A tryptophan, flanked by alanines on one helix, was the most distinctive residue of this site on a HEPN domain-containing protein from Planctomycetota.

Target sequence: MHKDLIDLARTLAGIDQRKPRQASLRRAVSTAYYAVFHYLVDEVCRVQIGTQNSQKEHRRVLARAFVHTSMKDACSSFAGGTLKATIIRKLPRDANGKYTIPVEIMDLAGTFVELQEKRHLADYDLSERFQKAEVLTLIDQVESHIDQFHSLAISDTRRFFLACLWAYKELKSR

Starting minibinder, 65 residues: MTREEKLAGIAYAAIFVQIIYEYGESDDDGDYSEAFSKAFENYQELLKNSTFEEVIELYEKFKKR

This is the structural model for those sequences.
Amino acid sequence: MHKDLIDLARTLAGIDQRKPRQASLRRAVSTAYYAVFHYLVDEVCRVQIGTQNSQKEHRRVLARAFVHTSMKDACSSFAGGTLKATIIRKLPRDANGKYTIPVEIMDLAGTFVELQEKRHLADYDLSERFQKAEVLTLIDQVESHIDQFHSLAISDTRRFFLACLWAYKELKSR
Amino acid sequence: MTREEKLAGIAYAAIFVQIIYEYGESDDDGDYSEAFSKAFENYQELLKNSTFEEVIELYEKFKKR
Repeated sequence: MHKDLIDLARTLAGIDQRKPRQASLRRAVSTAYYAVFHYLVDEVCRVQIGTQNSQKEHRRVLARAFVHTSMKDACSSFAGGTLKATIIRKLPRDANGKYTIPVEIMDLAGTFVELQEKRHLADYDLSERFQKAEVLTLIDQVESHIDQFHSLAISDTRRFFLACLWAYKELKSR
Repeated sequence: MTREEKLAGIAYAAIFVQIIYEYGESDDDGDYSEAFSKAFENYQELLKNSTFEEVIELYEKFKKR
């Protein structure tokens, strides 16, 4: 799903040979946002629930329960923002007793926040003008950050980040 | 998002966090790392052996306590 959306975003950004239409560039930005959004939803479902056919209904139910603003809040925290104390006490510690957020997580979380902001501009701010080179760079960033996160070894910190994408309010409040 | 979808999301999250809390309480040192890992395993096992309706029923029991 996300790879098809990345390819579509590139096609839209490059559809005009001479003068890119803003409609095409804006759609490319929105499509790139949904590429990262769907990747994260799919990865949560795979990691948190599993991939067996017997779990298909649970994956469907959880996938429909994601809230864009809650995901942004969680991603902002992992992108180098200040983690809440109730989150910190649940964060896995490394061998030295310290909590460490891998750069692959920080990068993807930051990219999600950036894309959500750019998508809001693309959808609602008619005065915003997008440049083709900027949009293509953003699409490359999305693909690169997804790929490096996907290659990251399974760990409790990786699982915890993914859990925060859908359970942030509950994890934060208790 | 529908009312039913919102309620389902809340139930799924509340059950997962409750499982973390139960394992963290038994560990007693305030280090939730192991509790979190165990909660992942148990949550997957719970969902493997339960229907959506059974998960909602479990949430309703937690809510009454």

That tryptophan, the target's Trp166, initially met binder Ala13, Phe16 and Tyr43. All structures and binding changes here came from computational prediction, with nothing measured at the bench. Each design was made from, and compared with, the best so far, called the template. Replacements always refer to the binder.

## Design 1

Together, p.Glu5Asp, p.Gln18Val, p.Tyr32Pro and p.Phe52Leu were predicted to destabilize the complex severely. In helix 1, the shorter Asp5 lost the salt bridge to target Arg64, and Val18 could not hydrogen-bond to target Arg174. Pro32 traded the target's Arg89 and Lys90 for Arg93, while Leu52 still touched target Val61. No single loss could be blamed.

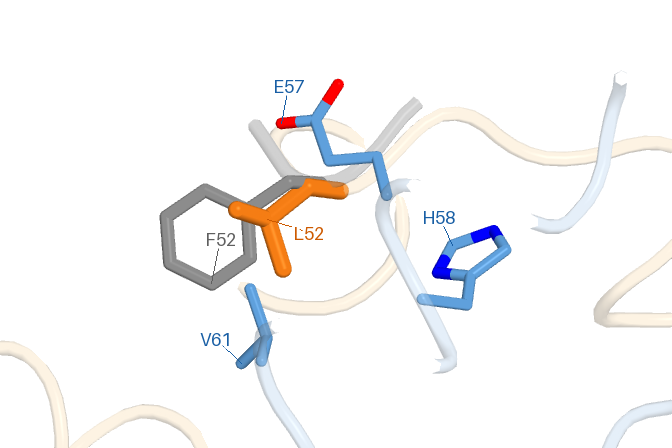
The p.Phe52Leu replacement beside target Glu57, His58 and Val61, with the old side chain gray, the new one orange and target residues blue. Dashes in these pictures mark polar contacts in a single prediction; a bond that most other predictions lack is treated as absent in the text.

## Design 2

Alone, p.Phe16Met was predicted to diminish binding sharply. This helix 1 residue kept its contact with target Trp166 and added Ala163, but binder Tyr43 and Gln44 slipped away from target Gln48. A rigid, nonpolar ring may have supported the surrounding packing better than a flexible methionine.

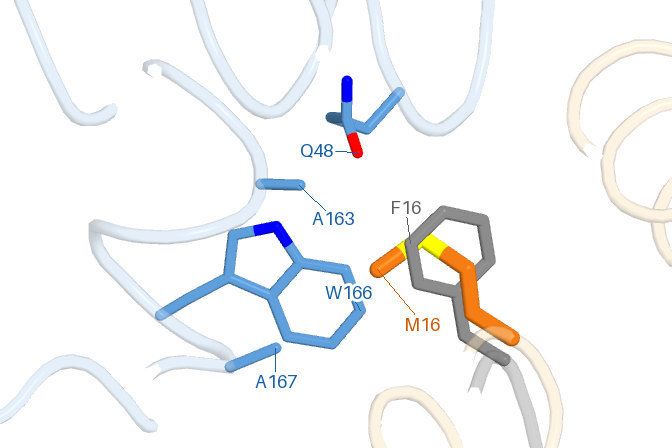
Position 16 with p.Phe16Met, near target Gln48, Ala163, Trp166 and Ala167.

## Design 3

The combination of p.Ala13Lys, p.Gln18Asp, p.Tyr32Phe and p.Gln44Arg was predicted to diminish binding. Asp18 formed a salt bridge with target Arg174, but Lys13 lost target Ala167, Phe32 lost Arg89, and Arg44 lost Gln48. The new charge pair apparently could not offset the rest.

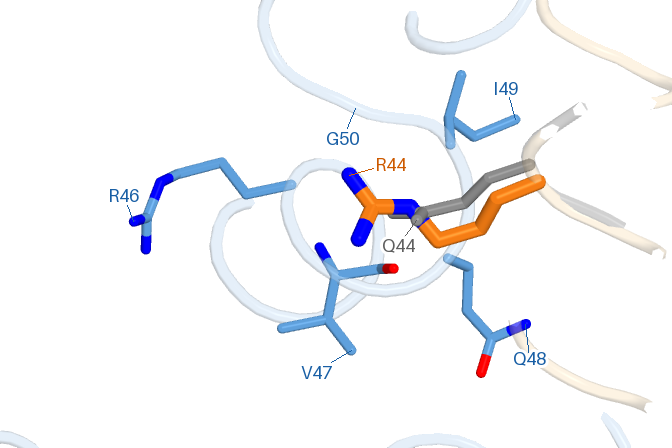
The p.Gln44Arg replacement beside target residues Arg46 through Gly50.

## Design 4

In helix 2, p.Lys48Ala was predicted to stabilize the complex. The lysine had only grazed target Gln52 and Gln55. Alanine rested against Gln55, and its backbone hydrogen-bonded to target Ser54, while binder Gln44 gained a backbone hydrogen bond to Gln55. The small, helix-favoring residue may have eased the main chain's approach in this context. This design became the template.

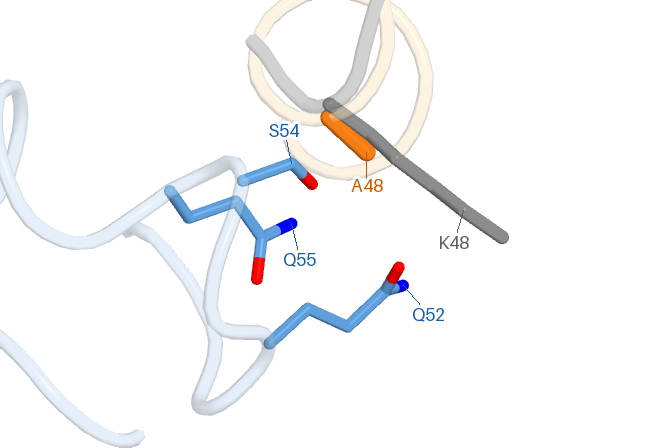
Target Gln52, Ser54 and Gln55 around p.Lys48Ala.

## Design 5

With p.Phe16Met, p.Ser37Lys, p.Tyr43Ser and p.Phe52Tyr, predicted binding fell steeply. The binder could not be placed reliably, leaving no new contacts to interpret. Both Phe16 and Tyr43 had lain against target Gln48 and Trp166, and the methionine had already been costly alone.

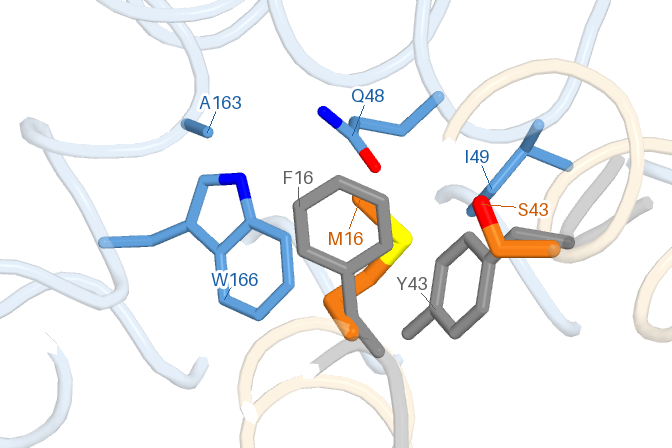
The p.Phe16Met and p.Tyr43Ser replacements with target Gln48, Ile49, Ala163 and Trp166.

## Design 6

The set p.Tyr12Asn, p.Ala13Ile, p.Phe16Gln and p.Phe40Ser was predicted to destabilize the complex greatly, and its binding mode was uncertain. Small or polar side chains replaced rings that had covered the target's His58, Val61, Trp166, Val47 and Gln48. Losing so much buried surface was a plausible cause.

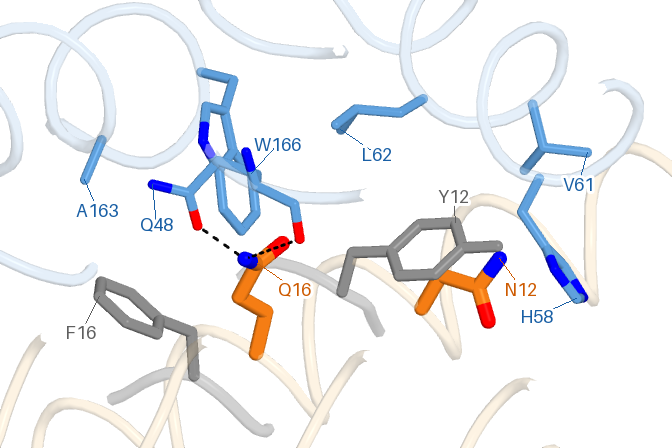
Target Gln48, His58, Val61, Leu62, Ala163 and Trp166 around p.Phe16Gln and p.Tyr12Asn.

## Design 7

Introducing p.Asp31Tyr, p.Leu47Thr, p.Ala48Thr and p.Val55His was predicted to diminish binding. Both threonines hydrogen-bonded to target Gln55, Tyr31 reached target Arg93, and His55 met target His58. However, position 48 lost its backbone bond to target Ser54, as did position 47 to His58. Threonine's β-branch suits helices poorly and may have disturbed the end of helix 2.

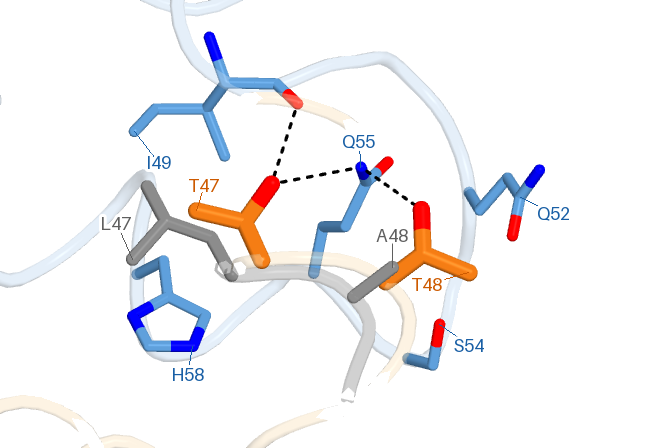
The p.Leu47Thr and p.Ala48Thr replacements near target Ile49, Gln52, Ser54, Gln55 and His58.

## Design 8

In helix 1, p.Val17Ala was predicted to destabilize the complex. Valine had touched the target's Glu170, Leu171 and Arg174, whereas alanine reached only Glu170. Binder Tyr21 also lost its hydrogen bond to the target backbone at Arg174. A lone methyl group probably left this space underfilled.

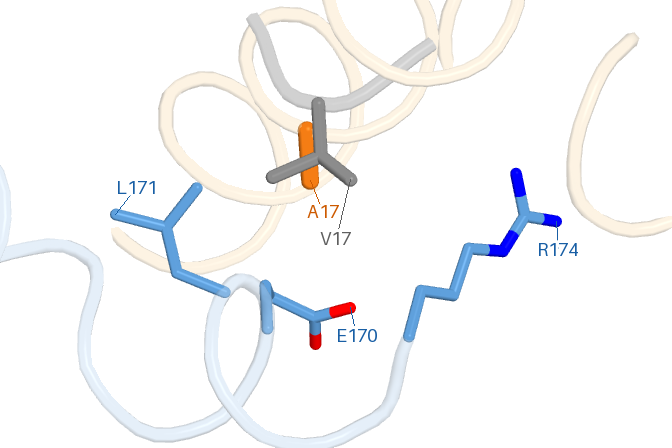
Target Glu170, Leu171 and Arg174 beside p.Val17Ala.

## Design 9

Together, p.Gly9Gln, p.Ala13Lys, p.Lys38Leu and p.Tyr43His were predicted to boost binding. Where glycine had offered almost nothing, Gln9 lay against target Val61 and Ala65 and hydrogen-bonded to the Val61 backbone. Lys13 kept alanine's contacts, adding a salt bridge to target Glu170 and a hydrogen bond to the Trp166 backbone. His43 exchanged tyrosine's packing for a hydrogen bond to the backbone of target Gln48, and Leu38 had no persistent target partner.

All four entered the template, with no way to divide the credit. Lys13 had also appeared in the weaker design 3, without those polar bonds, so its surroundings probably mattered.

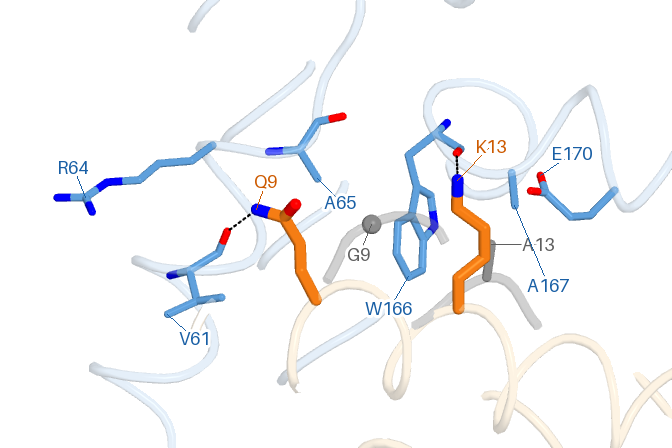
The p.Ala13Lys and p.Gly9Gln replacements with target Val61, Arg64, Ala65, Trp166, Ala167 and Glu170.

## Design 10

Combining p.Tyr12Phe, p.Lys13Ile, p.Phe16His and p.Tyr21Trp was predicted to diminish binding drastically, and no dependable arrangement emerged. The changes removed the hydroxyl available to target His58, the charge paired with Glu170, and the hydroxyl available to the Glu170 and Leu171 backbone. They also made position 16 more polar. Preserving rings was apparently not enough.

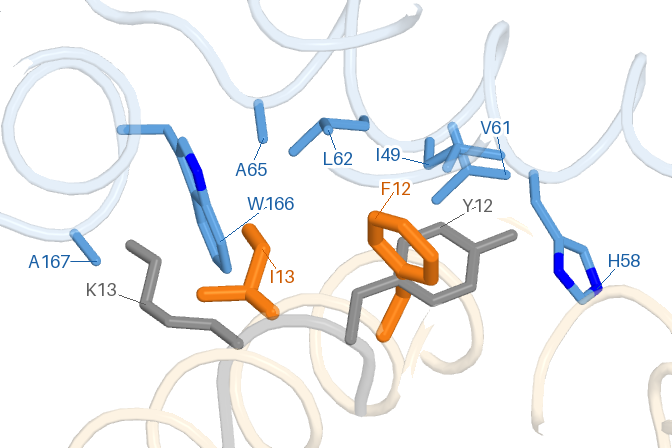
Target Ile49, His58, Val61, Leu62, Ala65, Trp166 and Ala167 around p.Tyr12Phe and p.Lys13Ile.

## Design 11

The replacement p.Val17Ile left predicted binding essentially unchanged, and the template stayed. Isoleucine reached target Leu171 as well as Glu170, but binder Tyr21 lost its hydrogen bond to the Leu171 backbone. Taken with the alanine result, this suggested that valine already supplied enough bulk.

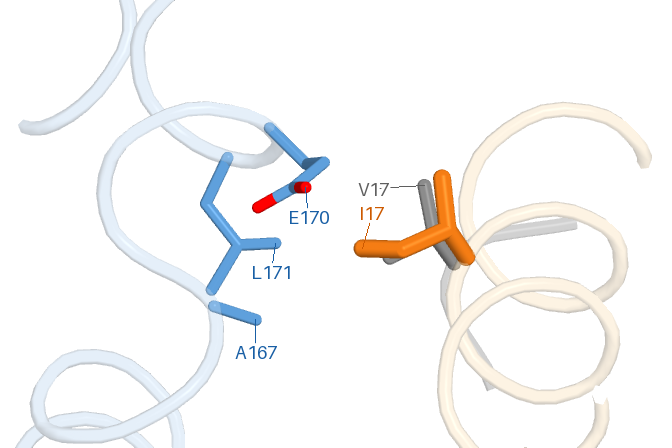
The p.Val17Ile replacement near target Ala167, Glu170 and Leu171.

## Design 12

By itself, p.Gln44Arg was predicted to destabilize the complex. From helix 2, glutamine had hydrogen-bonded to the target's Arg46, Val47 and Gln55 and nestled against Ile49 and Gly50. Arginine kept only the Val47 bond and leaned on target Gln48, whose backbone bond with binder His43 disappeared. The compact amide seemed to fit this stretch of backbone better, consistent with design 3.

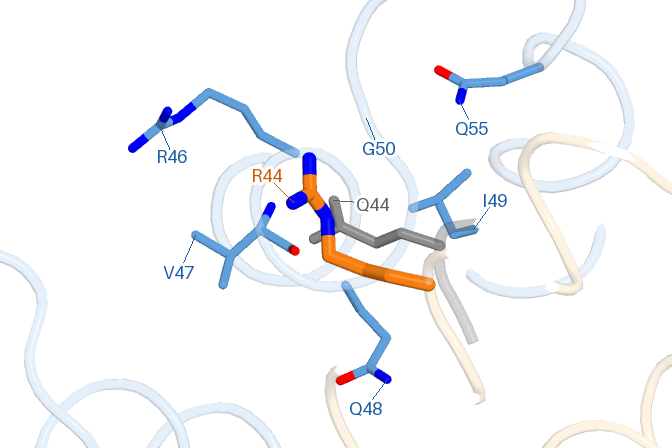
Target Arg46 through Gly50 and Gln55 surrounding p.Gln44Arg.

## Design 13

The replacement p.Ala39Gly was predicted to diminish binding severely. Neither residue made lasting contact with the target, so the interface offered no explanation. Glycine may have loosened helix 2, which presented binder Phe36 and Phe40 to the target.

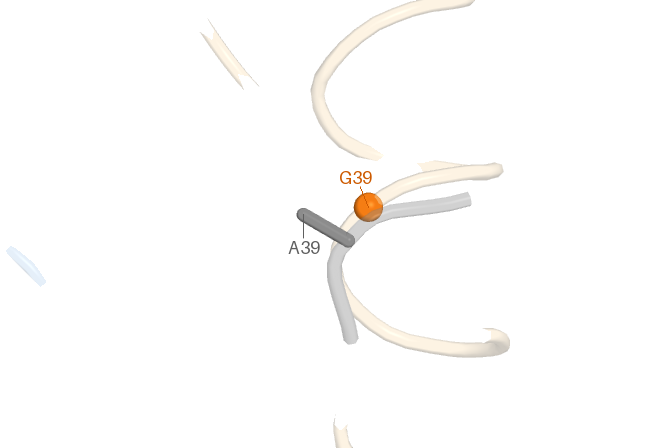
The p.Ala39Gly replacement, with no target residue close enough to draw.

## Design 14

Collectively, p.Gln9Ala, p.Asp31Asn, p.His43Phe and p.Ala48Lys made little predicted difference and were not retained. Ala9 and Phe43 gave up hydrogen bonds to the target backbone, though Phe43 touched target Gln48, and Asn31 only brushed target Arg89. Lys48 now lay against target Gln52 and Gln55 and preserved the backbone bond to Ser54. That bond therefore did not require alanine, and Gln9 and His43 looked replaceable, although opposing effects could have cancelled.

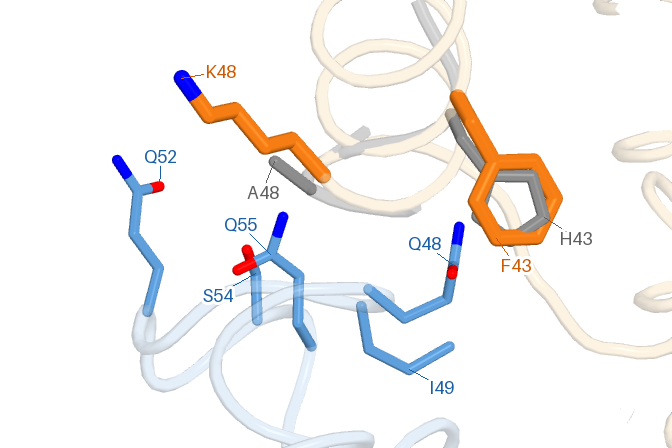
The p.Ala48Lys and p.His43Phe replacements with target Gln48, Ile49, Gln52, Ser54 and Gln55.

## Design 15

The group p.Tyr12Arg, p.Ile20Val, p.Phe36Ile and p.Phe40Ala was predicted to destabilize the complex profoundly, leaving the binder's position unresolved. Tyr12 had spanned the target's His58, Val61, Leu62 and Trp166. Phe36 had met target Lys90 and Phe160, and Phe40 had covered Val47, Gln48, Arg159 and Ala163. As in design 6, removing several rings probably dismantled the interface core.

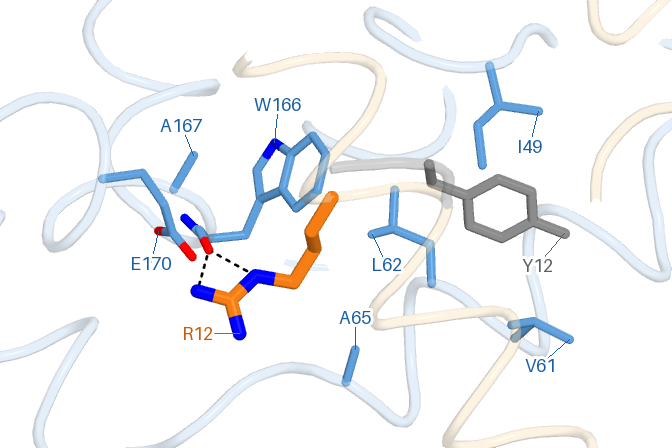
Target Ile49, Val61, Leu62, Ala65, Trp166, Ala167 and Glu170 around p.Tyr12Arg.

## Design 16

A charge reversal early in helix 1, p.Glu5Arg, was predicted to diminish binding. Glutamate had formed salt bridges with target Arg60 and Arg64, while arginine paired with Glu57 instead. Both touched target Val61. This mostly basic patch seemed to prefer an acid, and the lost bridge with Asp5 in design 1 hinted that length mattered too.

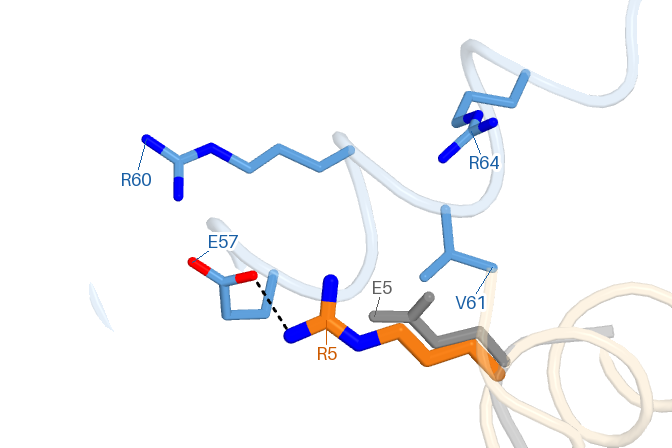
The p.Glu5Arg replacement facing target Glu57, Arg60, Val61 and Arg64.

## Design 17

In helix 3, p.Glu54Gln was predicted to leave binding about the same and was not carried forward. Neither side chain engaged the target consistently, so the charge here appeared dispensable.

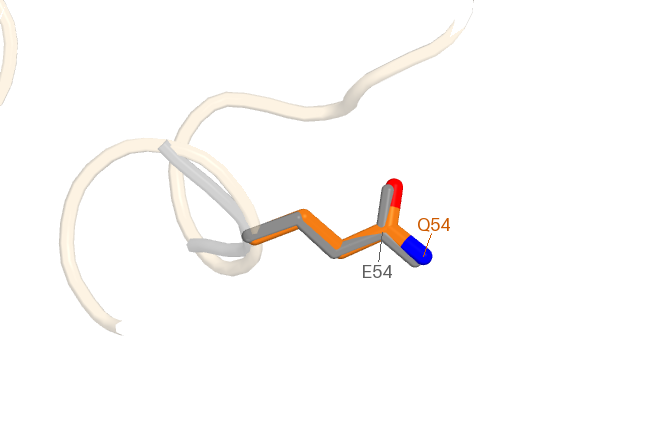
The p.Glu54Gln replacement, with no target residue near enough to show.

## What the predictions favored

Design 9 was best overall, carrying p.Gly9Gln, p.Ala13Lys, p.Lys38Leu, p.Tyr43His and p.Lys48Ala. It had a confidently modelled interface and was predicted to bind far better than the starting design.

Final sequence: MTREEKLAQIAYKAIFVQIIYEYGESDDDGDYSEAFSLAFENHQELLANSTFEEVIELYEKFKKR

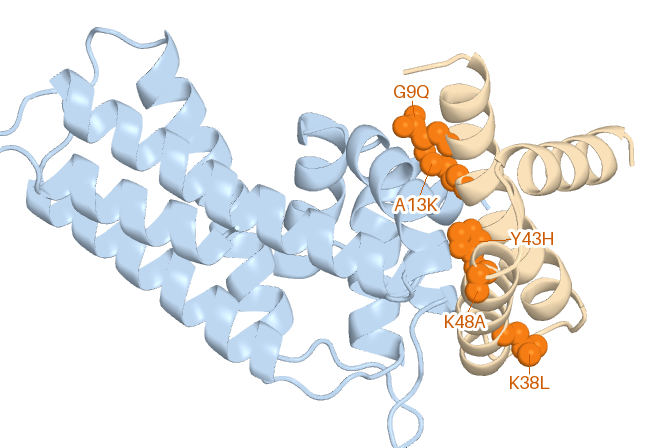
The final complex, with the target pale blue, the binder pale orange and side chains differing from the start as orange spheres.

The predictions favored an aromatic binder core of Tyr12, Phe16, Phe36 and Phe40, stretching from the target's His58 and Trp166 across Gln48 to Phe160. Only Phe16 was tested alone, so the case for the others rested on grouped replacements. Binder position 17 favored valine or isoleucine beside target Glu170.

Around that core, the predictions favored Glu5 facing target Arg60 and Arg64, and Gln44 bonding to the backbone of target Arg46 and Val47. Less certain assets were Lys13 against target Glu170, Tyr21 bonding to the nearby target backbone, and a backbone bond from position 48 to target Ser54. Positions 9, 43 and 48 appeared to allow some variety. The changes to avoid were stripping out core rings, putting arginine at 5 or 44, shrinking residue 17, and placing glycine at 39 in helix 2.